Antibody mutations against a Paenibacillus head-tail adaptor protein

The target is a head-tail adaptor protein from Paenibacillus. The site combines strands and neighbouring loops, with hydrophobic side chains set among charged ones, and the binder is an antibody Fv. Nothing here was measured: the structures are computed, and every binding outcome is inferred from them.

Target sequence: MWKPGVQQFSTQIRVQHRQETKVNGAPDISYVDADIPLGLCNWKGRGGSESVTAGTVVVADTAELTMWYRPDITEKTRMLLHDDVKLPYEVTNVENVEMRNQFMIVKVKRVVNG

Starting Fv: VH: QVQLQESGPGLVKPSETLSLTCTVSGFSVSRHEWHWVRQAPGKGLEWLGVIFYGEQTLYNTPFTSRLTISVDTSKNQFSLKLSSVTAADTAVYYCARAGQGALAHWGQGTLVTVSS VL: EIVLTQSPDFQSVTPKEKVTITCRASQSIGNYLHWYQQKPDQSPKLLIKHASTLESGIPSRFSGSGSGTDFTLTINSLEAEDAATYYCQQNVRLLQTFGQGTKLEIK

Predicted structure:
Amino acid sequence: MWKPGVQQFSTQIRVQHRQETKVNGAPDISYVDADIPLGLCNWKGRGGSESVTAGTVVVADTAELTMWYRPDITEKTRMLLHDDVKLPYEVTNVENVEMRNQFMIVKVKRVVNG
Amino acid sequence: QVQLQESGPGLVKPSETLSLTCTVSGFSVSRHEWHWVRQAPGKGLEWLGVIFYGEQTLYNTPFTSRLTISVDTSKNQFSLKLSSVTAADTAVYYCARAGQGALAHWGQGTLVTVSS
Amino acid sequence: EIVLTQSPDFQSVTPKEKVTITCRASQSIGNYLHWYQQKPDQSPKLLIKHASTLESGIPSRFSGSGSGTDFTLTINSLEAEDAATYYCQQNVRLLQTFGQGTKLEIK
């Protein structure tokens, strides 16, 4: 049985969920706070991953979050580290550890142009 | 309809533990944010701490060594224990529920007096 | 820690006047500021959430404005029942704080 070091859940995040509506017939995407908007996690930065698109190197800032399970976090969720709206991290993967509804591992990504 | 009701002793002796329970109806106590806030006589509101998802807690800095917030899911209650009390802990204690960070539901409050 | 400072501490007001109460944060809190009314011997009641959104059931004479560090609660045409103490509260961080309160009395 895998268990995280929960005393390491000390990084504050703001949890927001994507809403998609239509404005003039076109999709419009916005984010709203979750019912429980603040959380604690262990935030492990994984450094950049690089890709080349049309001759341009694109670097993504990625991280892996370990936290208590909460069912509202999905791939339509974003995280604000220390409530910084300029650098939001979008959820790319959610794992319910051992399907036990106790802990989750959340992978997040922010594209850094450089 | 969400209702919160505080219960517990109104008189506690110095150096002992203040213990309060908030009974919740209309919502599951294992969901949402559940807060304790107090107000000393003639003074402003003081945030004490929060419990969410039934087990995650955070306490205001002056209280981290004395305060415990816990949940009893079988009774749909959450509780406060404040150890080593002094006269400075005399206050009306409120339980409350937050949604998106705003404290929309409050109990009626219960006065706790710390006196020998 | 984020300190919220309200002004004034106390104001004596006349019915039907416009009343303005301010709340200043020691650092930027975006719109994560909420306003509460507390009448004597009662629990606080949420008035305005996220700086400007009026809570359901609250009279339209109450309004809120501001973002960042400076916030205002306005009562347009005060009524006698509005005599109360008003508090601001922030939740941009998990360690939450309240302002010290503003007491309104009717003259």
């Amino acid at each position: 049985m895998w268990k995280p070091g929960v005393q390491q859940f000390s990084t504050q995040i703001r949890v927001q969920h994507r809403q998609e509506t239509k404005v003039n017939g076109a999709p419009d995407i916005s984010y709203v706070d979750a019912d429980i908007p603040l959380g604690l996690c262990n935030w492990k930065g994984r450094g950049g991953s690089e890709s080349v698109t049309a001759g341009t190197v694109v670097v993504a800032d990625t991280a892996e979050l370990t936290m208590w399970y909460r069912p509202d976090i999905t791939e339509k969720t974003r995280m604000l580290l220390h409530d910084d709206v300029k650098l939001p991290y979008e959820v790319t993967n959610v794992e319910n550890v051992e399907m036990r509804n106790q802990f989750m591992i959340v992978k997040v990504k922010r594209v850094v142009n450089g | 309809q969400v209702q919160l009701q505080e219960s517990g002793p109104g008189l506690v002796k110095p150096s002992e533990t203040l213990s309060l329970t908030c009974t919740v109806s209309g919502f599951s106590v294992s969901r949402h944010e559940w807060h304790w806030v107090r107000q000393a006589p003639g003074k402003g509101l003081e945030w004490l701490g929060v419990i969410f998802y039934g087990e995650q807690t955070l306490y205001n800095t002056p209280f981290t060594s004395r305060l415990t917030i816990s949940v009893d899911t079988s009774k749909n209650q959450f509780s406060l224990k404040l150890s080593s009390v002094t006269a400075a802990d005399t206050a009306v204690y409120y339980c409350a529920r937050a949604g998106q960070g705003a404290l929309a539901h409050w109990g009626q409050g219960t006065l706790v007096t710390v006196s020998s | 820690e984020i300190v919220l400072t309200q002004s004034p501490d106390f104001q004596s007001v006349t019915p039907k006047e416009k009343v303005t109460i301010t709340c200043r944060a020691s650092q930027s809190i975006g719109n994560y500021l909420h306003w509460y009314q507390q009448k004597p011997d009662q629990s606080p009641k949420l008035l305005i959430k996220h700086a400007s959104t009026l809570e359901s059931g609250i009279p339209s004479r109450f309004s809120g404005s501001g973002s960042g560090t400076d916030f205002t609660l306005t009562i347009n045409s005060l009524e006698a029942e509005d005599a109360a103490t008003y508090y601001c509260q922030q939740n941009v961080r998990l360690l939450q704080t309240f302002g010290q309160g503003t007491k309104l009395e009717i003259k």

Numbering runs sequentially along each chain. Antibody residues are marked heavy or light, and unmarked residues belong to the target. The site's strands contribute Q12, R14, D33, L38, L40 and W68, among others, while its loops supply A34 to P37, Y69 to D72 and D83.

The first mutant combines heavy E55Q, heavy Q100K and light V92L. Originally, heavy E55 grazes W68, heavy Q100 hydrogen-bonds to the backbones of D33 and D35, and light V92 rests against D83. Predicted affinity rises, making this the best design so far. Heavy Q55 now lies against W68, perhaps because a neutral amide suits the aromatic surface better than a carboxylate. Heavy K100 keeps only the backbone bond to D35, the light L92 backbone bonds to Q12 and R14, and heavy Y53 reaches P71. No single mutation can take the credit.

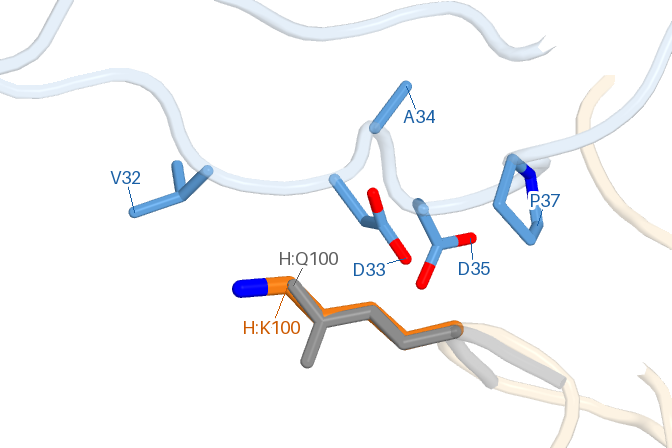
Heavy Q100K beside D33, A34 and D35, with the old side chain gray, the new one orange and target residues blue. Here and below, any dashes link polar atoms that lie close in one sampled model; the text counts only contacts that most of the models share.

Next come heavy Q55R, Q56D and G99D together. Heavy Q55 touches W68, heavy Q56 spans L40 and W68, and heavy G99 skims D35. The combination is predicted to be deleterious and is dropped. Heavy R55 adds a hydrogen bond to the Y69 backbone, but heavy D56 leaves W68, and D35 loses its hydrogen bond from heavy H32 and salt bridge with heavy R97. Heavy D99 may repel D35, though its effect is not isolated.

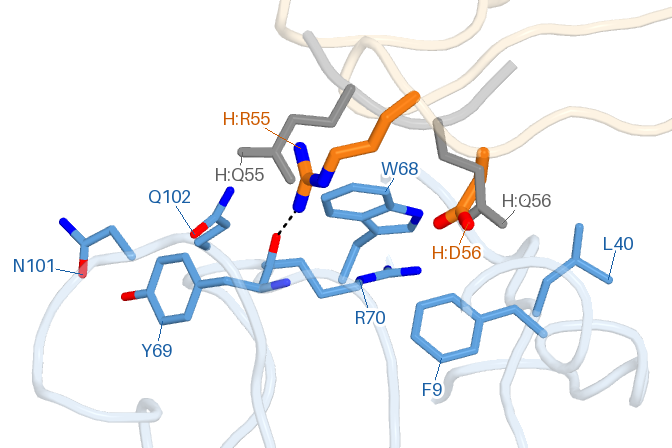
Heavy Q55R and Q56D near L40, W68 and Y69.

Heavy E33I changes a CDR-H1 glutamate that only brushes D35, I36 and P37. This mutant is expected to be a far weaker binder and is discarded. It cannot be placed reliably on the target, so there are no new contacts to interpret. The glutamate may help organize the surrounding antibody loops in a way a hydrophobic residue cannot.

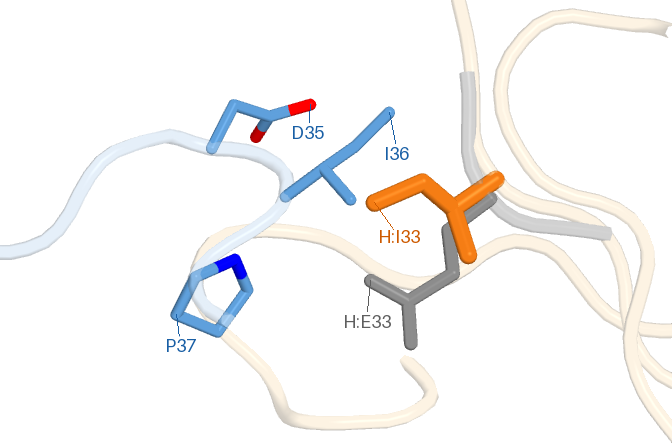
Heavy E33I laid onto the earlier design's pose, beside D35, I36 and P37.

In CDR-L1, light Y32W replaces a tyrosine that leans on R14 and D33 and hydrogen-bonds to the latter. Predicted affinity falls, so tyrosine stays. Tryptophan keeps the packing and extends to P37, but the hydrogen bond disappears. A well-placed hydroxyl seems more useful next to this aspartate than a larger ring.

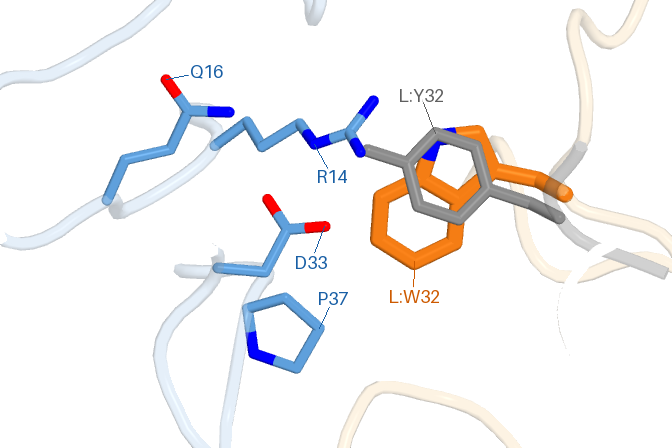
Light Y32W with R14, D33 and P37.

Heavy Y53G removes a CDR-H2 ring that contacts I36, R70 and P71 and hydrogen-bonds to D72. The mutation is predicted to be neutral and is not adopted. Glycine retains only a glancing contact with I36, suggesting that the tyrosine's interactions bring little net benefit.

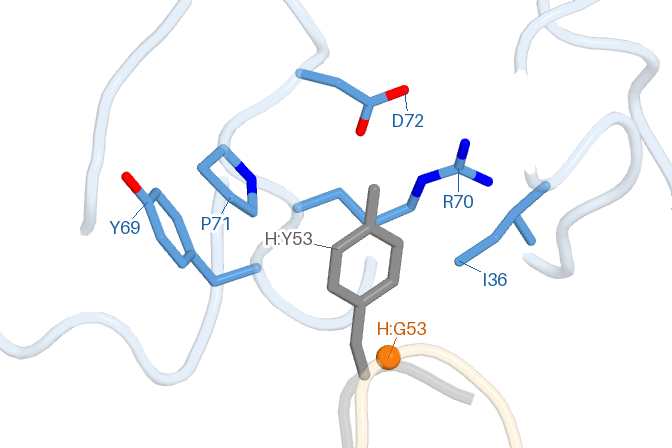
Heavy Y53G with I36, R70, P71 and D72.

Light Q96L alters a CDR-L3 residue with no consistent target contact. It is predicted to stabilize the complex and joins the best design so far. The leucine does not engage the target either, but heavy L58 now meets L40. An indirect effect, perhaps through packing between the heavy and light domains, is plausible.

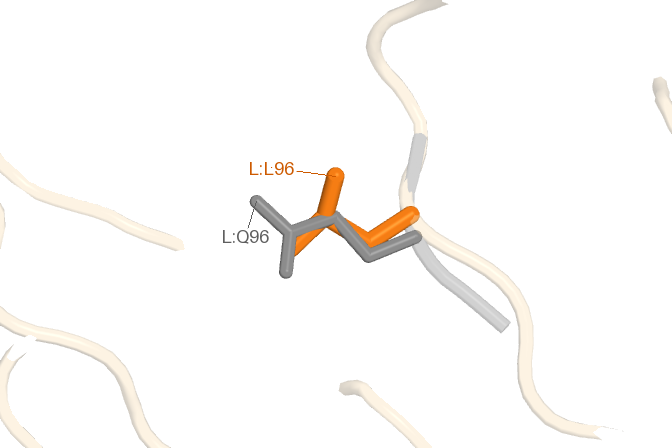
Light Q96L, with no target residue close enough to draw.

Heavy Y53F deletes the hydroxyl that bonds to D72 from the ring lying against I36, R70 and P71. Predicted affinity is essentially unchanged, and tyrosine is retained. Phenylalanine preserves the packing without the hydrogen bond, which therefore looks dispensable.

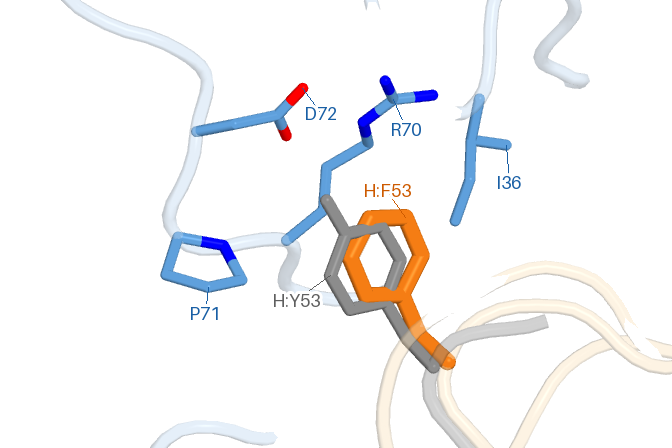
Heavy Y53F beside I36, R70, P71 and D72.

Heavy L58Y changes the CDR-H2 leucine that now touches L40. The result is expected to be a stronger binder and becomes the best design so far. Tyrosine has the same partner, so the contacts alone do not explain the gain. Its broader ring may cover the hydrophobic L40 more fully.

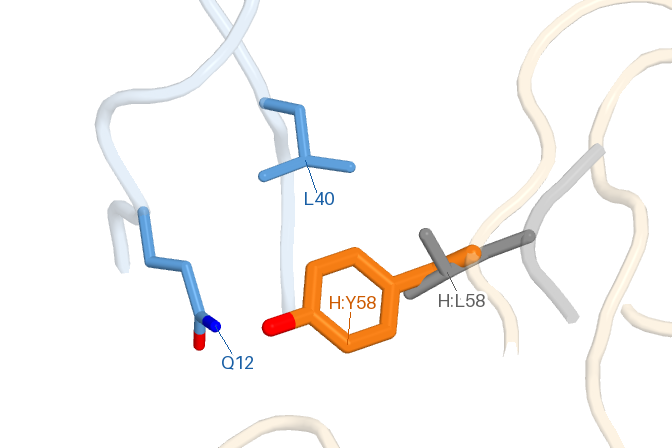
Heavy L58Y near Q12 and L40.

With heavy Y53P, proline replaces the tyrosine facing I36, R70, P71 and D72. This is predicted to be harmless but no improvement, so it is left out. Proline touches only I36, while light L94 picks up packing against Q12. The loop apparently tolerates a constrained backbone here as well as a flexible one.

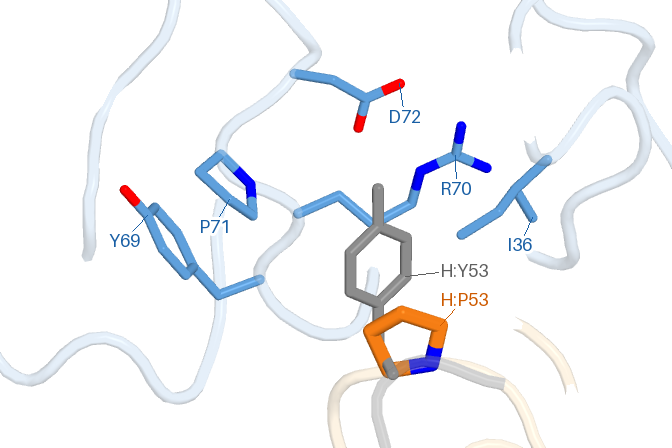
Heavy Y53P alongside I36 and the Y69 to D72 loop.

Next door, heavy F52V shrinks a phenylalanine that sits against I36. Predicted affinity falls sharply, and the mutant is set aside. Valine still reaches I36, but heavy Y53 loses its bond to D72 and heavy Q56 comes off L40. Since the D72 bond looks dispensable, a likelier cause is the loss of bulk that fills the interface and positions CDR-H2.

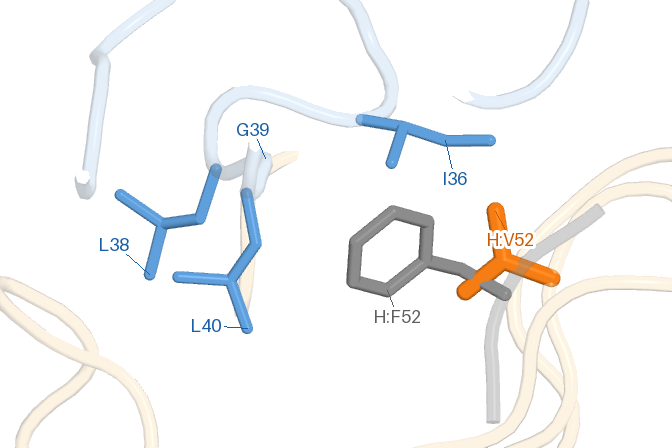
Heavy F52V with I36, L38, G39 and L40.

Another mutant carries heavy F52Y, heavy G99T and light R93H. Beforehand, heavy F52 contacts I36, heavy G99 grazes D35, and light R93 brushes Q12, L38 and D83. Together they are predicted to be harmful, and none is kept. Heavy Y52 stays on I36, heavy T99 still grazes D35, and light H93 hydrogen-bonds to Q12. Heavy K100 gains A34 and light L94 gains L40, while heavy Q56 loses L40. Burying a hydroxyl or crowding the glycine position could be costly, but the effects cannot be separated.

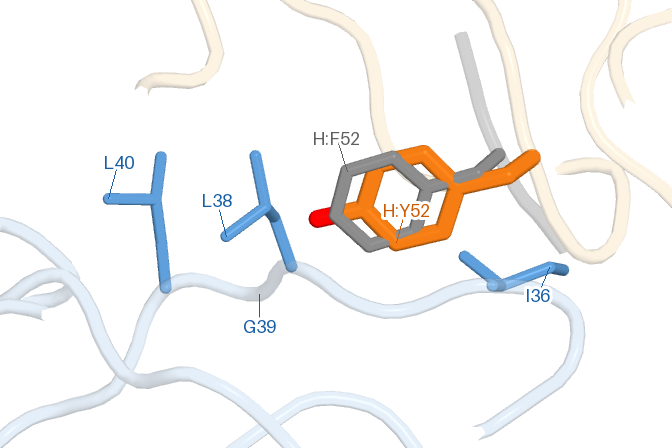
Heavy F52Y near I36, L38, G39 and L40.

Heavy R97Y replaces the CDR-H3 arginine that forms a salt bridge with D35. Its predicted effect is neutral, and arginine remains. Tyrosine makes no lasting target contact, so the salt bridge may do little more than repay the cost of taking its charges out of water.

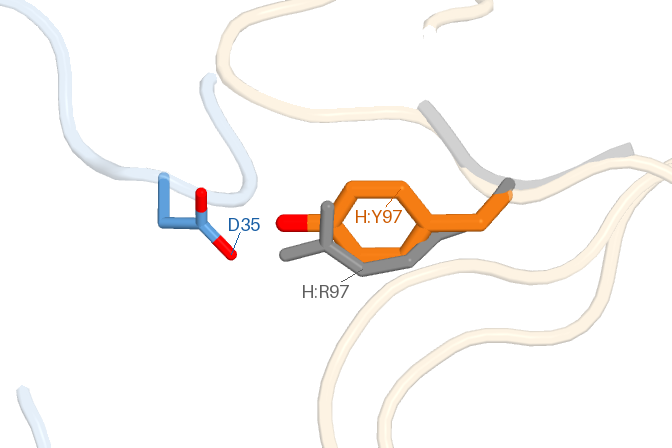
Heavy R97Y and D35.

Heavy Q56D, heavy G99P and light L92K are tried together. Heavy Q56 lies against L40 and W68, heavy G99 skims D35, and light L92 touches D83 while its backbone bonds to R14. The set is predicted to destabilize the complex and is not carried forward. Light K92 keeps those contacts and adds a salt bridge to D83 and a hydrogen bond to its backbone. Heavy P99 still skims D35, and L40 gains light L94 but loses contact with heavy D56. The shorter acidic side chain or a stiffened CDR-H3 may outweigh the new charge pair.

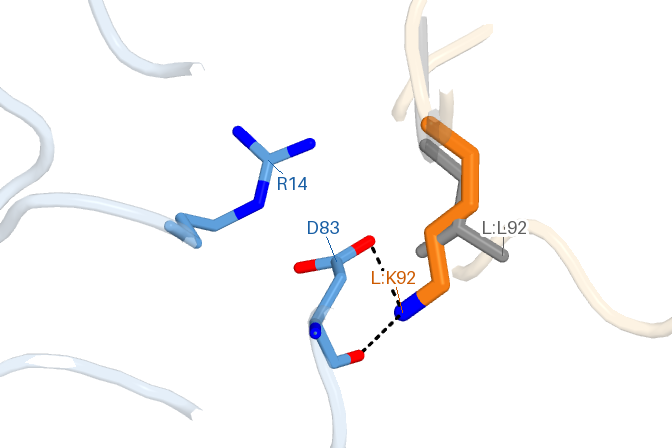
Light L92K with R14 and D83.

Heavy E33L swaps out the CDR-H1 glutamate, which rests on I36 in the best design so far. It is predicted to be strongly deleterious, so glutamate stays. Leucine also touches I36, but heavy F52 shifts from I36 to L38, G39 and L40, and the hydrogen bonds from heavy H32 to D35 and heavy Y53 to D72 vanish. As with isoleucine, a hydrophobic residue here seems to disturb how the loops seat.

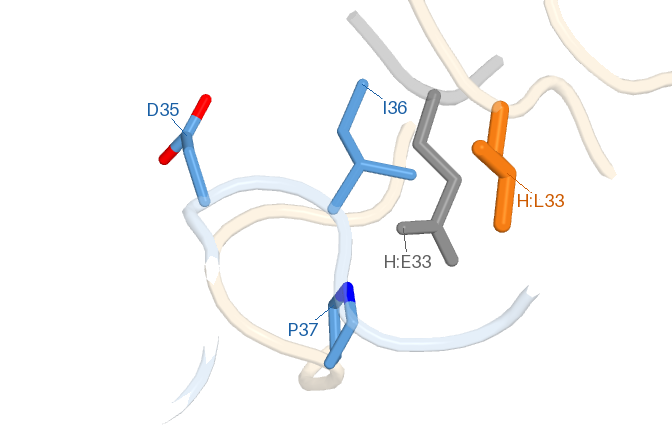
Heavy E33L beside D35, I36 and P37.

Heavy Y53V puts a small branched residue in place of the tyrosine contacting I36, R70, P71 and D72. Predicted affinity holds about level, and the mutation is not taken up. Valine touches R70, and heavy F52 gains G39, again suggesting a permissive position.

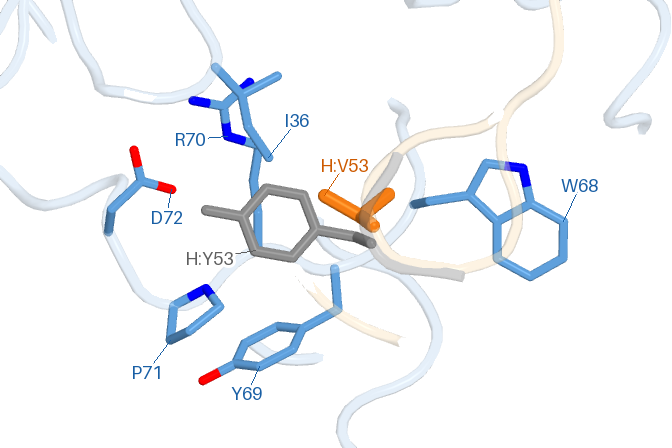
Heavy Y53V near I36, R70, P71 and D72.

The best design overall carries heavy E55Q, L58Y and Q100K with light V92L and Q96L. Its interface is modelled confidently, and it is expected to be a far stronger binder than the start.

Final Fv: VH: QVQLQESGPGLVKPSETLSLTCTVSGFSVSRHEWHWVRQAPGKGLEWLGVIFYGQQTYYNTPFTSRLTISVDTSKNQFSLKLSSVTAADTAVYYCARAGKGALAHWGQGTLVTVSS VL: EIVLTQSPDFQSVTPKEKVTITCRASQSIGNYLHWYQQKPDQSPKLLIKHASTLESGIPSRFSGSGSGTDFTLTINSLEAEDAATYYCQQNLRLLLTFGQGTKLEIK

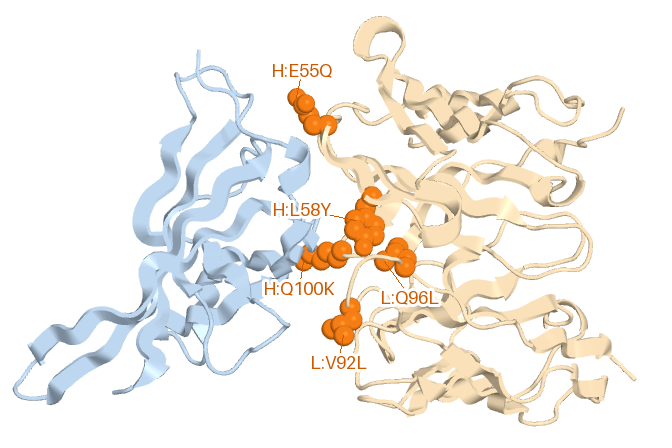
The whole final complex, with the target pale blue, the antibody pale orange and side chains that differ from the start as orange spheres.

For this target, the predictions favor aromatic cover over the hydrophobic patch, with heavy F52 on I36 and heavy Y58 on L40. They also favor glutamate at heavy 33, a hydrogen-bonding tyrosine at light 32 facing D33, and leucine at light 96 behind the interface. Glutamines at heavy 55 and 56 by W68, heavy K100 and light L92 are supported only by combined mutations. Backbone hydrogen bonds tie CDR-H3 to D35 and CDR-L3 to Q12 and R14. Heavy 53 accepts varied side chains, and the heavy R97 salt bridge appears optional.

The predictions argue against isoleucine or leucine at heavy 33, valine at heavy 52 and tryptophan at light 32. Aspartate at heavy 56 and replacements for heavy G99 also deserve caution, although they appear only in combinations. Added contacts alone are a poor guide, since several mutants gain them while predicted affinity falls.